Target, a 3'-5' exoribonuclease Rv2179c-like domain-containing protein from Verrucomicrobiota (possibly one domain of it): MSNRIMLDIETLGTKPGSIIVSIGAVRFTENEITDKFYGRIDPKSSEEYGFTMDVSTVLWWLNQSDASRAELYAPGRDLTEVLGNFTVWALRGGMVTEMWGCGADFDNAHLAYAYQKLRENAPWSFWTNRCYRTMKALFPQAKVERIGTHHNALDDAATQAQHLIEIQKMLSPVPTSN

Starting design, a 77-residue minibinder: MPRFTPEEQRYARRLARRLEAGDELTPREALTLLLADAIAFRIEREAARRGAGPRSRDAIFARLFREALPRHLARLR

Predicted complex (target, then binder):
Amino acid sequence: MSNRIMLDIETLGTKPGSIIVSIGAVRFTENEITDKFYGRIDPKSSEEYGFTMDVSTVLWWLNQSDASRAELYAPGRDLTEVLGNFTVWALRGGMVTEMWGCGADFDNAHLAYAYQKLRENAPWSFWTNRCYRTMKALFPQAKVERIGTHHNALDDAATQAQHLIEIQKMLSPVPTSN
Amino acid sequence: MPRFTPEEQRYARRLARRLEAGDELTPREALTLLLADAIAFRIEREAARRGAGPRSRDAIFARLFREALPRHLARLR
């Protein structure tokens, strides 16, 4: 039984150890999205646990539109509560067989480090890391329509998963039977 | 209802002045500024939703902070 997840995060920095402000994720099959997770993390909570930020990333956020900052400034929960909720959600599909990020060196790496720093087990193995950014680059002709808005980690994860489903359909063998 | 504490107002004023002077911020100071902007943003939106102009000290501070911040940030470019 496969348990395939597409992950997207928003952060206040560009390296693992940076404050994660939201986690969006979807579970998907070869045909469709079946489940969704969205968790918003209070940046002050993360800073209290010793996570940091890039000053340039914070200043970049301060220059964003009202709409973008409204998404950033929405209330969040405690870091450990959100990570615990993500673990429960991720494991509802059984053992995670694929953890997709855009790219895995960003989303997966940031989230894995957050679990490690809190001395908690991540709900997936690093062997299951997959990179959507690479698949997107290999198939520029594959099309996707946006789901929701660009400022929401869940909508971005859903868009990426739908795009990956289309890409992987292009890779499937053509049936030869009657 | 989001509100500035007096301590948050003092920190935000000091950080805004440092930005105006061209000083570099530490990560903790940048986070403090971001959180102050979040409070100002929420206060300004609540005032607009209610149709009330900025009448409280917090609403006046939020408006002035939001109007000044782009100028301060431009000095860091």

The site was a largely helical surface of the target, where Leu12, Met53, Val55, Val58, Leu62 and Tyr73 formed a hydrophobic patch accompanied by charged Glu47, Asp66 and Arg69. The binder's second helix covered most of it, while its third helix met the target around Leu62, Asn63 and Asp66. All structures and outcomes here were computed, and none has been tested experimentally.

## Variant 1: Ala30 and Leu34

With valine in place of Ala30 and isoleucine in place of Leu34, the binder was predicted to bind much more weakly than the starting design. Ala30 had rested against target Val55 and Val58, and Leu34 among target Leu12, Val58, Leu62, Leu72 and Tyr73. The variant could not be placed reliably. Beta-branched side chains may fit this stretch of helix poorly, though neither mutation was tested alone.

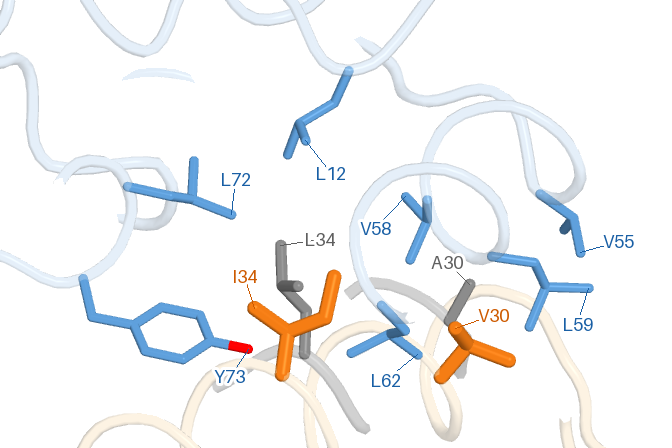
Valine in place of Ala30 and isoleucine in place of Leu34 (old side chains gray, new orange), with target Leu12, Val55, Val58, Leu62 and Tyr73 among the residues in blue. Only one of the repeated predictions is pictured each time, with dashes for its possible hydrogen bonds; the discussion ignores those that don't recur across predictions.

## Variant 2: Pro27 and Leu34

Methionine in place of Pro27, together with lysine in place of Leu34, also gave far weaker predicted binding. Pro27 had touched target Met53 and Val55, and the new contacts were uncertain. Burying a charge in Leu34's hydrophobic pocket is a plausible cause, but losing the proline may have mattered too.

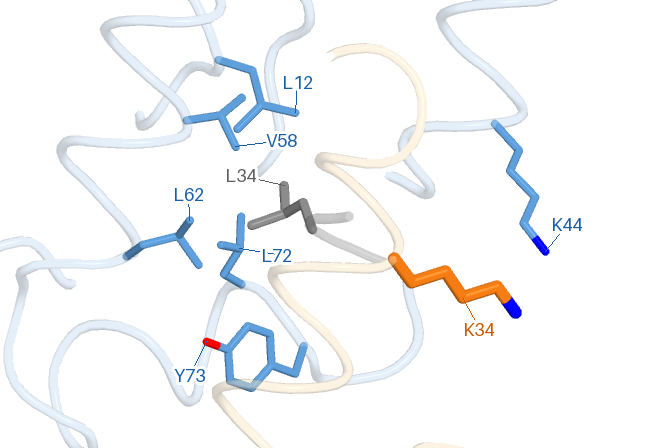
Lysine in place of Leu34, with target Leu12, Lys44, Val58, Leu62, Leu72 and Tyr73.

## Variant 3: Asp37

Tyrosine in place of Asp37 was predicted to weaken binding. This second-helix aspartate had lain against target Leu62 and Tyr73, forming a salt bridge to Arg69 and a hydrogen bond to Tyr73. No dependable complex emerged, but a neutral ring would presumably forfeit the charge pairing.

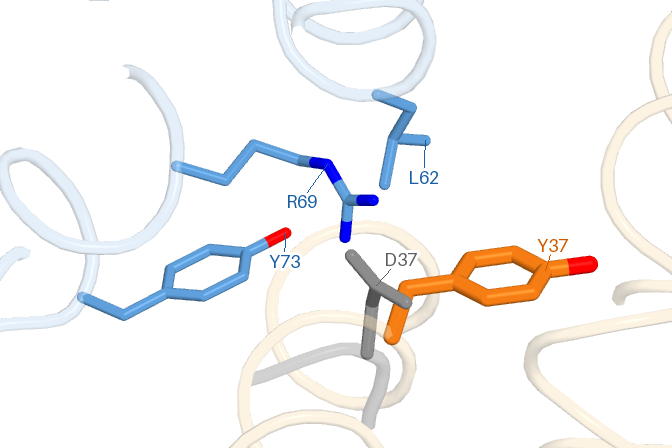
Tyrosine in place of Asp37, overlaid on the earlier design's pose, with target Leu62, Arg69 and Tyr73.

## Variant 4: Arg42

A binder with phenylalanine in place of Arg42 was predicted to bind about as tightly as the starting design. The arginine's hydrogen bond to the backbone of target Tyr73 gave way to packing against that residue, and binder Leu19 gained contact with target Leu59. The exchange may have been roughly even, and the mutation was not kept.

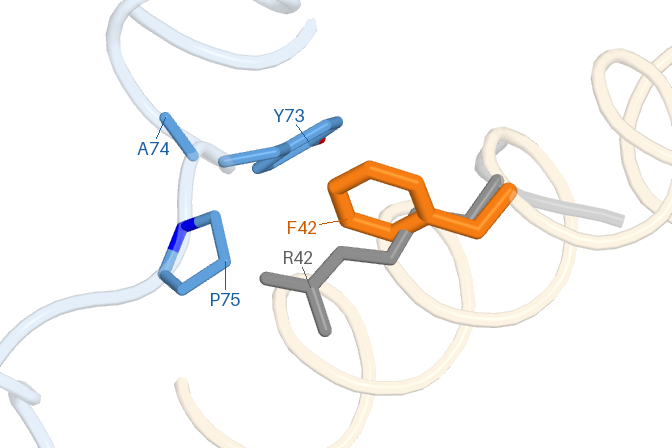
Phenylalanine in place of Arg42, with target Tyr73, Ala74 and Pro75.

## Variant 5: Asp37

Predicted binding fell steeply with histidine in place of Asp37. The binder's position became uncertain, leaving no new contacts to interpret. Histidine is mostly uncharged, so it probably could not replace aspartate as a partner for target Arg69.

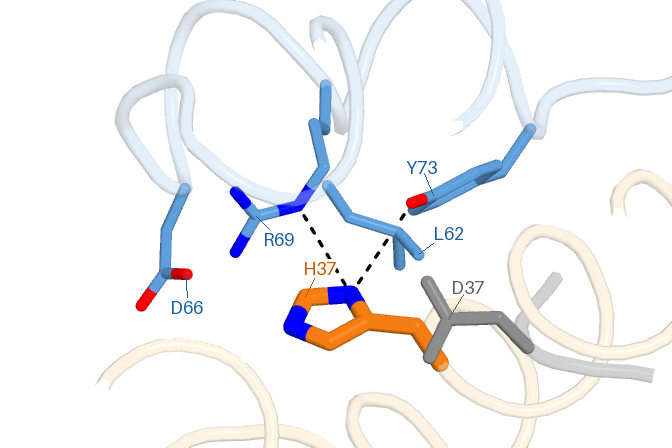
Histidine in place of Asp37, with target Leu62, Asp66, Arg69 and Tyr73.

## Variant 6: Leu33

The variant with phenylalanine in place of Leu33 was predicted to bind far more weakly. Leu33, in the second helix, had only grazed target Leu62, and the variant had no trustworthy bound arrangement. So slight a contact does not explain so large a loss.

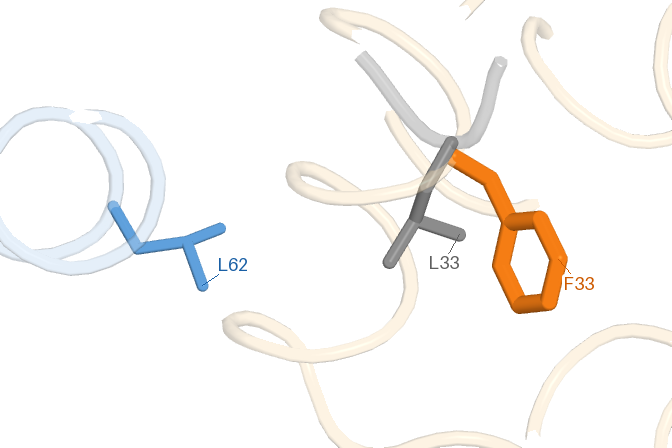
Phenylalanine in place of Leu33, beside target Leu62.

## Variant 7: Leu64

With glutamate in place of Leu64, the binder was predicted to bind more tightly and became the best design so far. Neither side chain at this third-helix position held a steady contact with the target. Elsewhere, binder Leu19 reached target Leu59, while binder Leu34 lost touch with target Leu72. The benefit was presumably indirect.

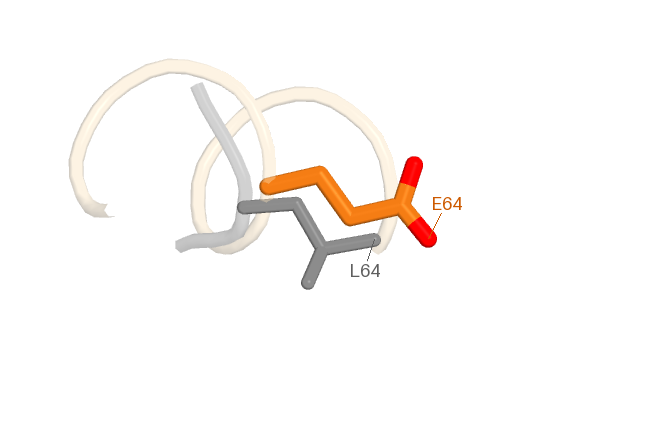
Glutamate in place of Leu64, with no target residue near enough to draw.

## Variant 8: Pro70

Threonine in place of Pro70 tightened predicted binding further and was carried forward with Glu64. Neither proline nor threonine steadily touched the target. Proline interrupts a helix's backbone hydrogen bonds, so removing it may have steadied the third helix, whose Leu69 and Leu73 met target Leu62.

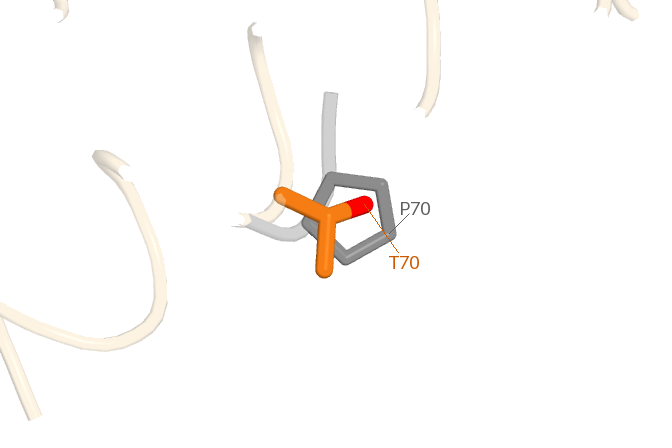
Threonine in place of Pro70, with no target residue within drawing range.

## Variant 9: Asp37

Tried on the design carrying Glu64 and Thr70, tyrosine in place of Asp37 made predicted binding much weaker. The aspartate had still been linked to target Arg69 and Tyr73, whereas the variant could not be positioned with confidence. The third-helix mutations had apparently not made those links dispensable.

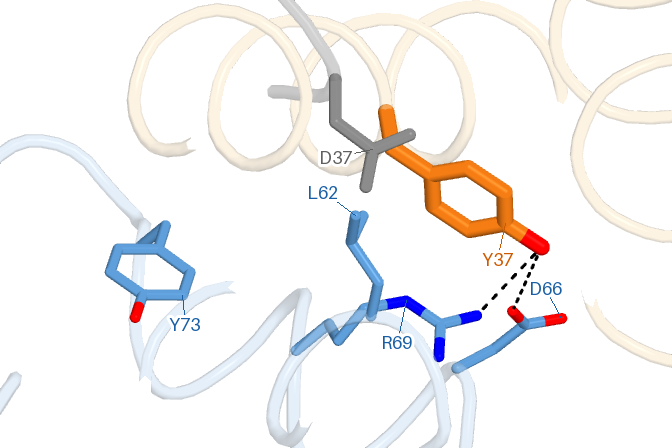
Tyrosine in place of Asp37, with target Leu62, Asp66, Arg69 and Tyr73.

## Variant 10: Leu33 and Ala38

Arginine in place of Leu33 and glutamine in place of Ala38 produced a binder predicted to bind much more weakly than the best design so far. Leu33 had by then settled against target Leu62, and Ala38 lay against target Tyr73. The new interface was unresolved. Long polar side chains may suit these nonpolar contacts badly, but their effects could not be separated.

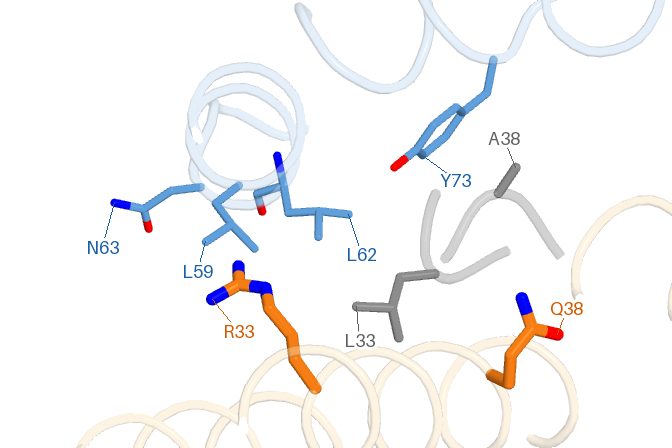
Arginine in place of Leu33 and glutamine in place of Ala38, overlaid on the earlier design's pose, with target Leu59, Leu62, Asn63 and Tyr73.

## Variant 11: Ala30 and Leu33

Glycine in place of both Ala30 and Leu33 sharply weakened predicted binding. The original side chains had together covered target Val55, Val58 and Leu62, and no convincing complex was modelled without them. Glycine removes packing surface and loosens helices, and either effect could have contributed.

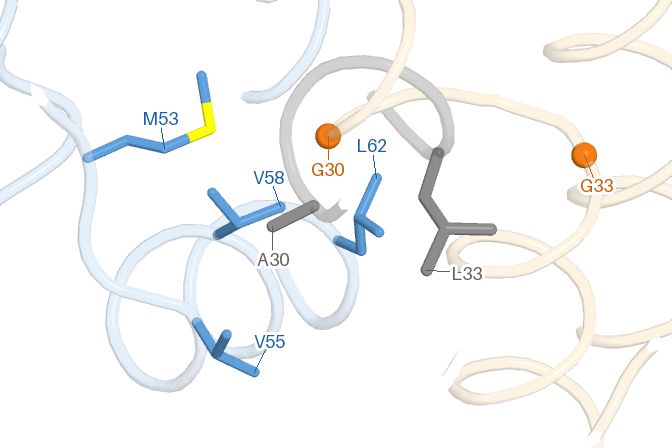
Glycine in place of Ala30 and Leu33, with target Met53, Val55, Val58 and Leu62.

## Variant 12: Ala16 and Ile39

Given leucine in place of Ala16 and glutamate in place of Ile39, the binder was predicted to bind more tightly, and both mutations were kept. These positions, in the first and second helices respectively, made no lasting target contact before or after. The contacts therefore do not explain the gain, and neither mutation can be credited alone.

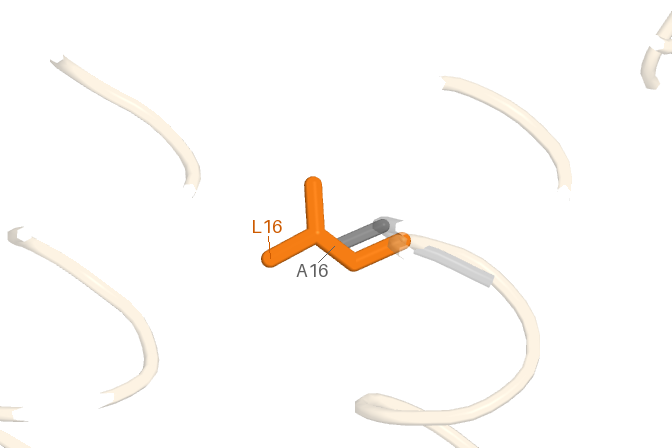
Leucine in place of Ala16, with no target residue close enough to show.

## Variant 13: Leu35 and Asp37

Combining isoleucine in place of Leu35 with tyrosine in place of Asp37 left predicted binding far weaker than in the best design so far. Leu35 had merely brushed target Pro43 and Lys44, and the variant's placement was unreliable. Earlier results make losing Asp37's salt bridge the likelier cause, though the isoleucine was never tested separately.

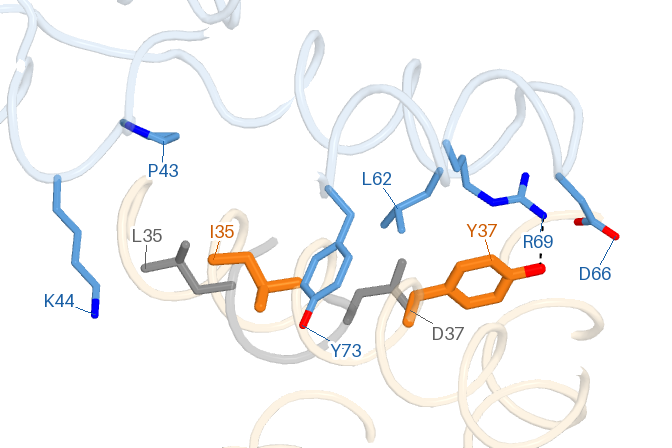
Isoleucine in place of Leu35 and tyrosine in place of Asp37, with target Pro43, Lys44, Leu62, Asp66, Arg69 and Tyr73.

## Variant 14: Asp37

With histidine in place of Asp37, the best design so far was predicted to bind more weakly. The histidine preserved the packing against target Leu62 and Tyr73 and the hydrogen bond to Tyr73, but lacked the salt bridge to Arg69, suggesting that the charge itself mattered. Binder Leu33 and Leu35 gained contact with target Leu62 and Lys44, respectively. Meanwhile, binder Phe41 parted from target Ala70, and binder Arg77 lost its hydrogen bond to target Asn63.

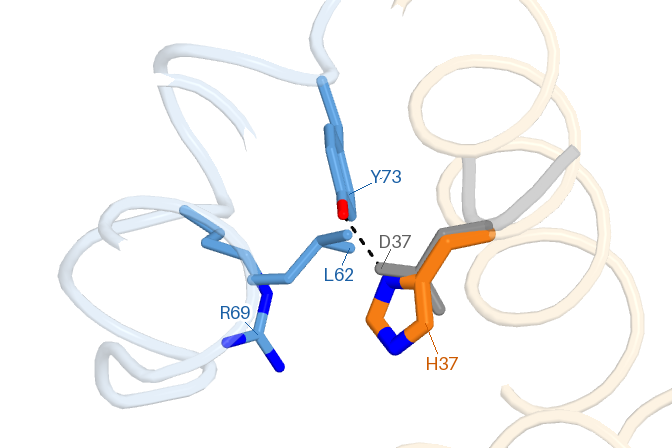
Histidine in place of Asp37, with target Leu62, Arg69 and Tyr73.

## Variant 15: Pro27

Tyrosine in place of Pro27 led to much weaker predicted binding. The ring kept proline's contact with target Met53 and also reached Glu47, but binder Leu34 lost contact with target Leu62. Extra bulk near the start of the second helix may have disturbed its seating.

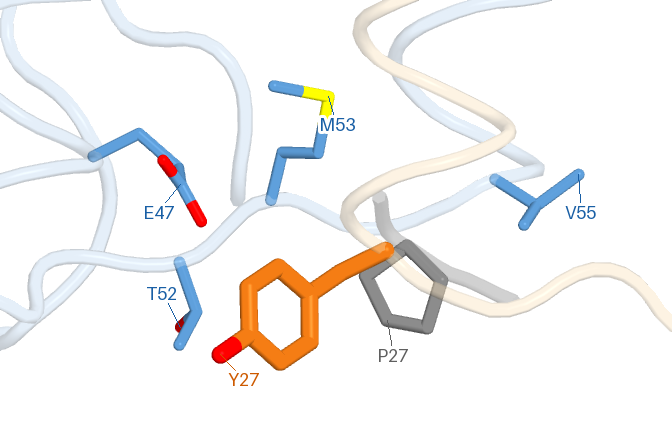
Tyrosine in place of Pro27, with target Glu47, Thr52, Met53 and Val55.

## The final design

The best design overall was variant 12: MPRFTPEEQRYARRLLRRLEAGDELTPREALTLLLADAEAFRIEREAARRGAGPRSRDAIFAREFREALTRHLARLR

It carried Leu16, Glu39, Glu64 and Thr70 and was predicted to bind far more tightly than the starting design, with a confidently modelled interface.

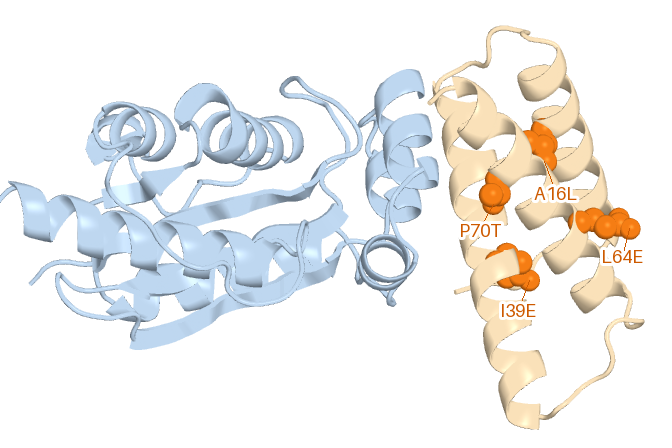
The final complex, with the target pale blue, the binder pale orange and side chains that differ from the start as orange spheres.

The predictions favored preserving the binder's second-helix face: compact Pro27 against target Met53, small Ala30 against Val55 and Val58, and Leu34 in the hydrophobic pocket. Binder Ala38 and aromatic Phe41 met target Tyr73, while binder Arg28 and Leu31 engaged target Glu47. Binder leucines 19, 69 and 73 extended the nonpolar surface over target Leu59 and Leu62. Most of these positions were never varied alone. The best-supported preference was for negatively charged Asp37 opposite target Arg69 and Tyr73.

The predictions disfavored aromatic replacements at binder positions 27, 33 and 37, as did paired mutations bringing beta-branched, long polar or glycine residues onto the nonpolar face. Every predicted gain came from positions without steady target contact, favoring a binder that kept this face intact while the helices supporting it were refined.